Scientist: A tryptophan, with another right beside it, stands out in the binding site of this YolD-like protein from Secundilactobacillus.

The target sequence is MKNMLENAELTAIEAYQNNQVIEVDYQENAVTAKLTGLVNFVSDHDYFYLTRHGKVTQIHFQDVLNIDILHKKWWQLQLQTV

The starting design, a 76-residue minibinder, is SKKKRKMLRAMKKHLRNLREDYREVLKELKKAKKKKKSKKIKKLVKKLKEILAEIQFAINSSKRIIEKFEAEIAAS

Predicted starting complex, target first:
Amino acid sequence: MKNMLENAELTAIEAYQNNQVIEVDYQENAVTAKLTGLVNFVSDHDYFYLTRHGKVTQIHFQDVLNIDILHKKWWQLQLQTV
Amino acid sequence: SKKKRKMLRAMKKHLRNLREDYREVLKELKKAKKKKKSKKIKKLVKKLKEILAEIQFAINSSKRIIEKFEAEIAAS
Repeated sequence: MKNMLENAELTAIEAYQNNQVIEVDYQENAVTAKLTGLVNFVSDHDYFYLTRHGKVTQIHFQDVLNIDILHKKWWQLQLQTV
Repeated sequence: SKKKRKMLRAMKKHLRNLREDYREVLKELKKAKKKKKSKKIKKLVKKLKEILAEIQFAINSSKRIIEKFEAEIAAS
């Protein structure tokens, strides 16, 4: 639990700094959800904001089940779907 | 605090990278506008303009968040 929380925070900060897309699996009201987007803000040890299509979702680090950096810029991914 | 200032530096790095992304997409838009017009090129131009707007929105949001965070640090 503590190692996953630290890993999620470090990963979110790295992606935020480098403006990289992440994919997050997280628990929301006892249901697993998945989002791909940009990290817009990272709080100290608590939560981050994930932006997708103009919508902002608050995700607490303790609710993160998996987090991956896709090593692609958001705008590059949007062009691929055209 | 030291941790808050580290986070502020991360926010400023994020903003710098957003501005770089804006410049990169703008360069791609200029390239697309120089190409011979076609239905495919028109769609590419439209999409690139949409992406520029999204990046500009993110830049403006990042600037506001940085300003608020700086004010919090100064008040503490």

How do they meet?

Colleague: The binder's two helices flank the target's Trp74 and Trp75, and the first runs along target residues Tyr16 to Asn19. All structures and binding effects here are model predictions, so experiments might show otherwise.

Scientist: The first candidate swaps the binder's Asp21 to Met and Lys47 to Ala. What happens?

Colleague: Predicted affinity is higher, so this becomes the template, the best design so far and the base for further swaps. Asp21 hydrogen-bonds to the target's Asn19, pairs with its Lys73 and touches Trp75. Methionine lies against Asn19 and both tryptophans, while binder Glu24 takes over the salt bridge. Ala47 gives up contact with target Gln78 and Val82. A flexible, nonpolar chain plausibly suits the aromatic rings, though neither swap is isolated.

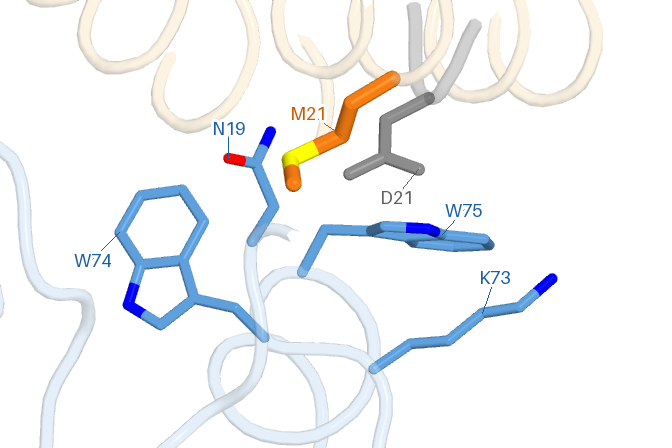
Asp21 to Met near target Asn19, Lys73, Trp74 and Trp75, with the old side chain gray, the new one orange and target residues blue. Throughout, dashed lines are the polar contacts of just the one model drawn; only those that persist from model to model count as bonds in the text.

Scientist: What about Leu18 to Ile with Glu54 to Gln?

Colleague: The calculation disfavors that pair. Ile18 only grazes the target's Asn19, where leucine rests against it. In the second helix, Gln54 keeps target Trp74 but loses glutamate's contact with His53 and hydrogen bond to Gln78. Either change could be responsible.

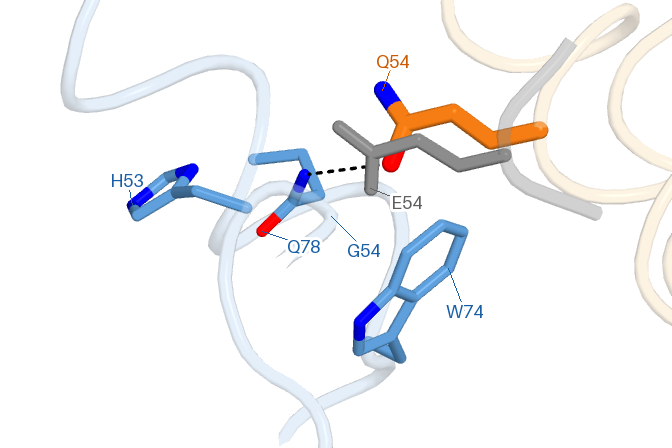
Glu54 to Gln, with target His53, Gly54, Trp74 and Gln78.

Scientist: And Glu24 to Met with Glu54 to His?

Colleague: Predicted affinity is far lower, and no reliable bound arrangement emerges. In the template, Glu24 lies against the target's Trp75 and pairs with Lys73. Methionine cannot form that salt bridge, although the second swap clouds the cause.

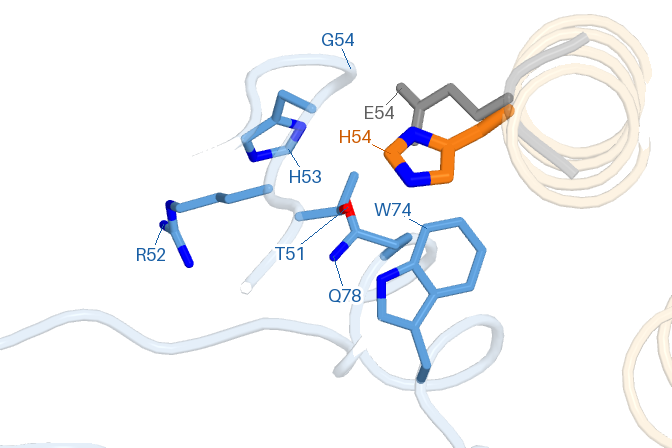
Glu54 to His, with target Thr51, Arg52, His53, Gly54, Trp74 and Gln78.

Scientist: How do Met7 to Val and Lys13 to Arg fare?

Colleague: They are predicted to weaken binding greatly. Met7 brushes the target's Val42, while the shorter valine has no lasting contact. Lys13 rests on target Gln17 and hydrogen-bonds to Asn18, but arginine only skims them. Binder Lys3 also loses its hydrogen bond to target His45.

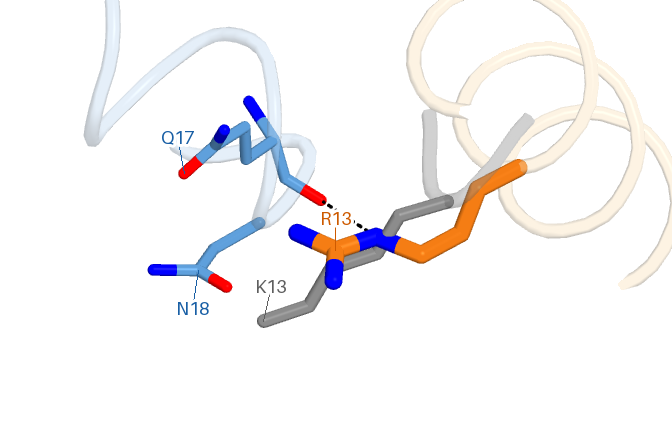
Lys13 to Arg, with target Gln17 and Asn18.

Scientist: What does Met7 to Leu do alone?

Colleague: It lowers predicted affinity. Leucine brushes the target's Val42 just as methionine does, but binder Lys3 loses its salt bridge to target Asp44. Branched side chains may seat this end of the helix less well, which would fit valine too.

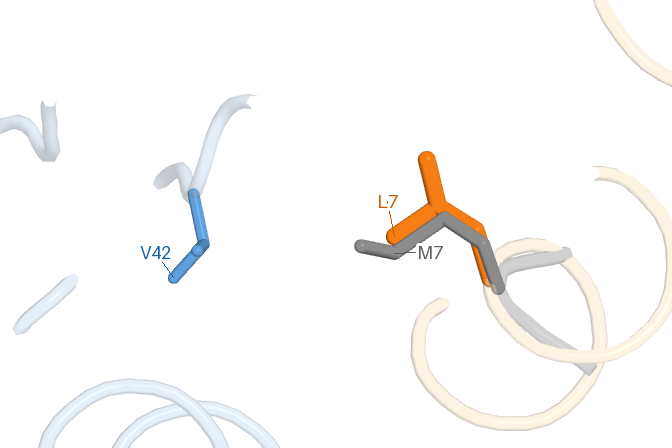
Met7 to Leu, with target Val42.

Scientist: Suppose Lys3 goes to Ser and Lys13 to Gln?

Colleague: Predicted affinity is about unchanged, and the template stays. Ser3 loses the links to the target's Asp44 and His45. Gln13 still rests on target Gln17, without the hydrogen bond to Asn18. These polar links seem dispensable, perhaps because water competes for them.

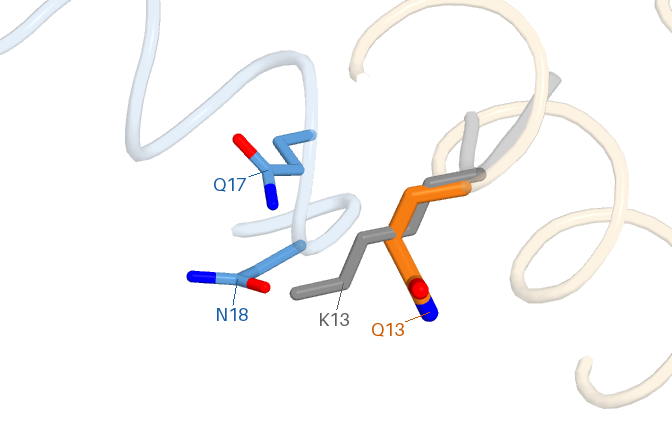
Lys13 to Gln, with target Gln17 and Asn18.

Scientist: What of Met11 to Thr, Met21 to Leu and Glu54 to Leu?

Colleague: That candidate is strongly disfavored by the calculation, which cannot place it with confidence. In the template, Met11 touches the target's Tyr16, Met21 its tryptophans and Glu54 its Trp74. Shorter, branched replacements may fit those rings poorly, but their effects can't be separated.

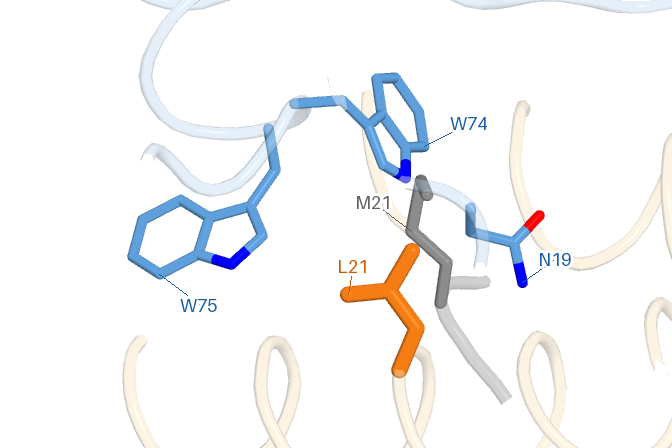
Met21 to Leu, with target Asn19, Trp74 and Trp75.

Scientist: And Met11 to Leu, His14 to Ser and Ile51 to Gln?

Colleague: Predicted affinity is much lower, with no dependable model of the complex. Like Met11, His14 lies against the target's Tyr16, and it hydrogen-bonds to that residue's backbone and to Asn19. Serine is probably too small for that job. Glutamine puts a polar group where Ile51 nestles among target Trp75, Gln78 and Leu79. Any of these swaps could contribute.

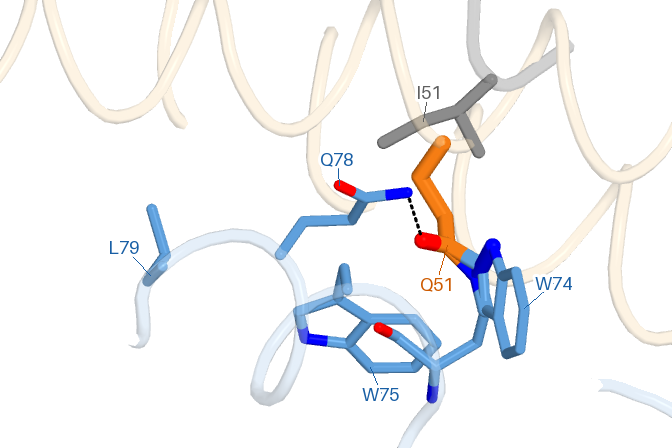
Ile51 to Gln, with target Trp74, Trp75, Gln78 and Leu79.

Scientist: How about Lys3 to Arg, Ala10 to Ile and Ala47 to Lys?

Colleague: Together they are predicted to weaken binding. Arg3 keeps the links to the target's Asp44 and His45, Ile10 adds target Ile13 and Tyr16 to alanine's Gln17 contact, and Lys47 settles against target Leu79. Binder Ile65 does lose target Phe41, but the contacts offer no clear explanation.

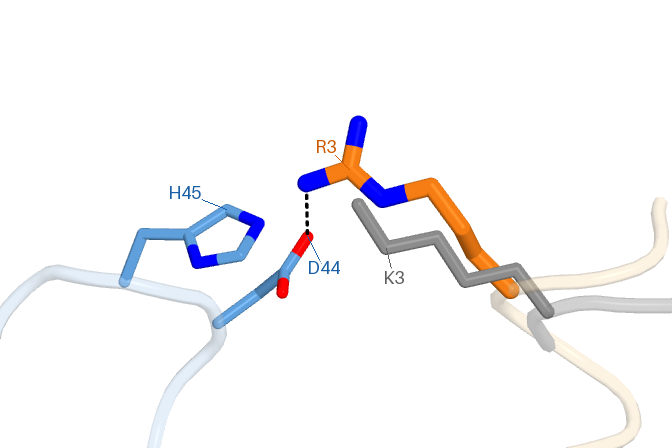
Lys3 to Arg, with target Asp44 and His45.

Scientist: What happens with just Glu54 to Ala?

Colleague: The calculation disfavors it. Alanine hardly reaches the target's Trp74, and the links to His53 and Gln78 disappear, as does binder Ile65's contact with target Phe41. Glutamate's combination of reach and charge probably matters, since the candidates with Gln, His or Leu here also have lower predicted affinity.

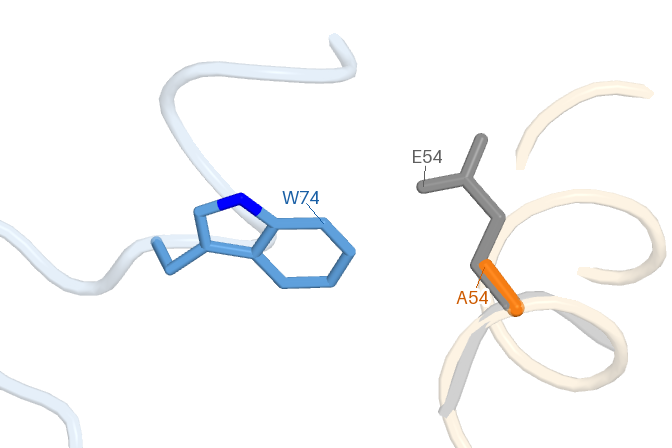
Glu54 to Ala near target Trp74, with the old binder laid onto the new pose.

Scientist: And Asn17 to Leu, Glu28 to Ser and Ala47 to Ser?

Colleague: Predicted affinity holds roughly level, so the template stands. Leu17 loses the hydrogen bond to the target's Gln17 backbone but keeps its own backbone bond to Asn19. Ser28 lets go of target Trp75, and Ser47 skims Leu79 as alanine does. New contacts, including binder Met11 with target Phe41, may compensate.

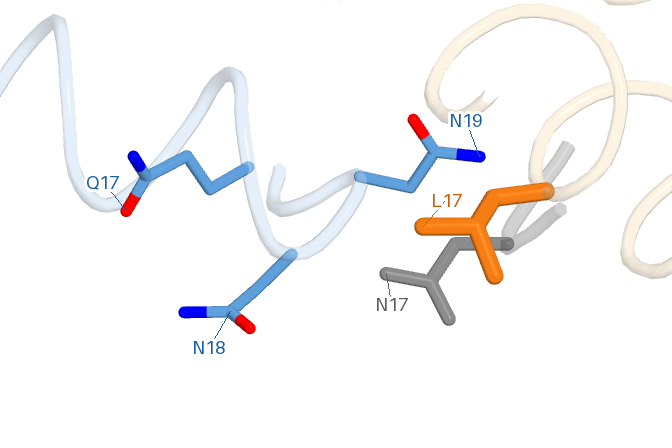
Asn17 to Leu, with target Gln17, Asn18 and Asn19.

Scientist: What about His14 to Thr, Asn17 to Thr and Glu54 to Ile?

Colleague: They are predicted to weaken binding severely, leaving the binder's placement uncertain. The swaps remove side chains that hydrogen-bond to the target's Tyr16, Gln17, Asn19 and Gln78. All the replacements also branch close to the backbone, which helices generally tolerate poorly. No single cause is established.

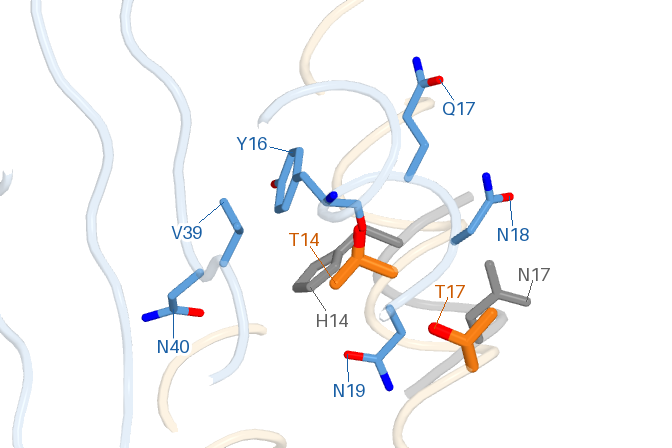
His14 to Thr and Asn17 to Thr, with target Tyr16, Gln17, Asn18, Asn19, Val39 and Asn40.

Scientist: What does Ala58 to Phe do?

Colleague: It is predicted to strengthen binding, and this candidate becomes the template. Alanine, in the second helix, makes no lasting contact, whereas the phenyl ring reaches the target's Leu38, Thr51 and Trp74. Covering that largely nonpolar patch likely explains the gain, even though binder Glu54 loses its hydrogen bond to target Gln78.

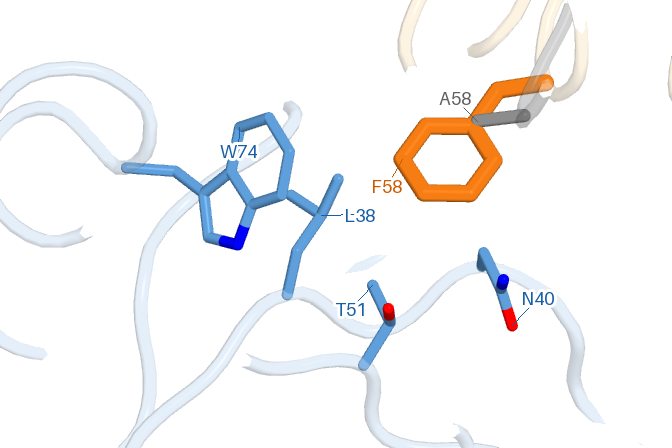
Ala58 to Phe, with target Leu38, Asn40, Thr51 and Trp74.

Scientist: And Asn17 to Ser with Glu28 to Gln?

Colleague: The calculation finds little difference, so neither is kept. Serine trades the hydrogen bond to the target's Gln17 backbone for bonds to the Asn18 backbone and Asn19. Gln28 lies against target Trp75 as glutamate does, suggesting that charge matters little there.

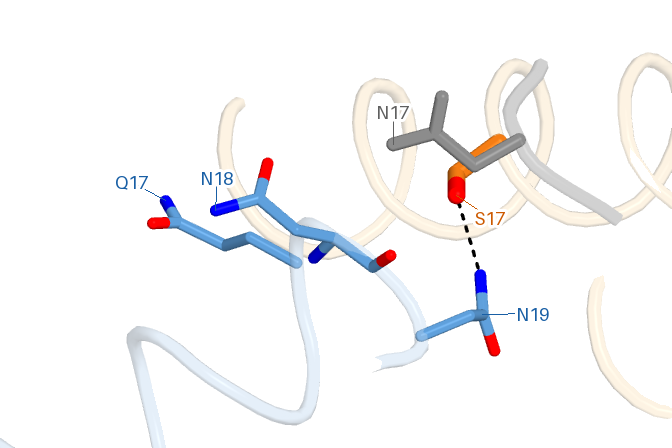
Asn17 to Ser, with target Gln17, Asn18 and Asn19.

Scientist: How do Lys3 to Arg, Asn17 to Gly and Phe69 to Arg fare?

Colleague: The calculation favors them, and all enter the template. Arg3 keeps the hydrogen bond to the target's His45 but not the salt bridge to Asp44. Gly17 gives up asparagine's contacts, only brushing target Asn19, and neither residue at binder position 69 steadily touches the target. Binder Met7 newly meets target Ile13, but the contacts don't readily explain the gain.

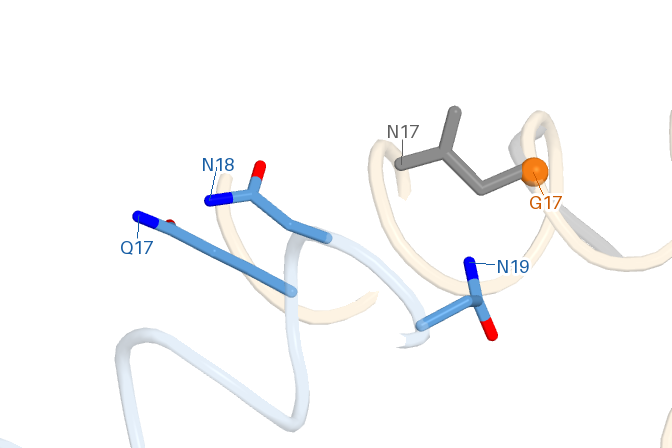
Asn17 to Gly, with target Gln17, Asn18 and Asn19.

Scientist: What about Leu48 to Pro with Ile55 to Leu?

Colleague: Predicted affinity is lower. Pro48 still touches the target's Leu79 and Leu55 its Trp74, while binder Glu24 no longer lies against target Lys73. Proline lacks the backbone hydrogen that a helix needs, so it may strain the second helix, though that swap isn't isolated.

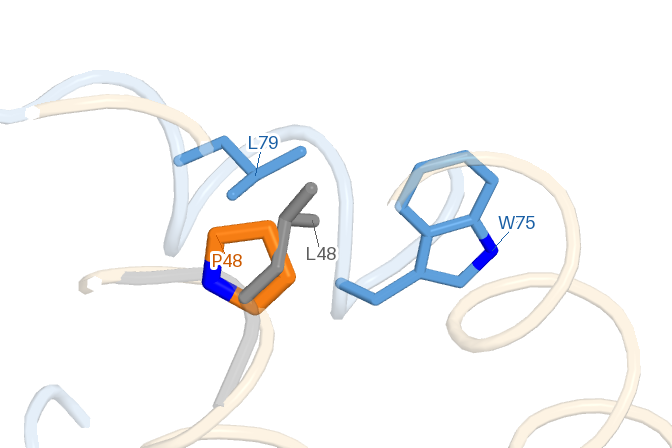
Leu48 to Pro, with target Trp75 and Leu79.

Scientist: Which design comes out best overall?

Colleague: The template carrying Arg3, Gly17, Met21, Ala47, Phe58 and Arg69. Its predicted affinity is far higher than the starting design's, and its interface is modelled with confidence.

Its sequence is SKRKRKMLRAMKKHLRGLREMYREVLKELKKAKKKKKSKKIKKLVKALKEILAEIQFFINSSKRIIEKREAEIAAS

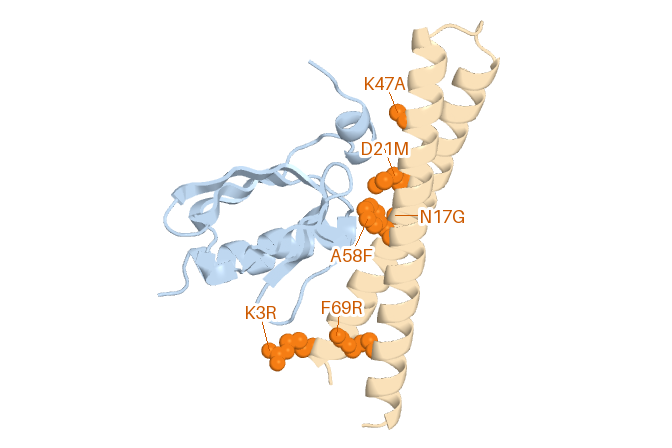
The final complex, with the target pale blue, the binder pale orange and side chains that differ from the start as orange spheres.

Scientist: So what does this target want from a binder?

Colleague: The predictions favor nonpolar cover around its tryptophans: Met21, Ile55 and Phe58 on target Trp74, Val25 and Ile51 on Trp75, and Leu44 and Leu48 on neighboring Leu79. The aromatic ring at binder position 58 is the clearest single gain. They also favor keeping Glu24 opposite target Lys73, Glu54 beside target Thr51 and Trp74, and Met11 and His14 against target Tyr16, although among these only Glu54 is swapped alone. Binder positions 3, 17 and 28 appear tolerant. The predictions argue against branched residues at binder position 7 and against replacing Glu54. More tentatively, they favor avoiding a small residue at 14, a polar one at 51 and proline within the second helix.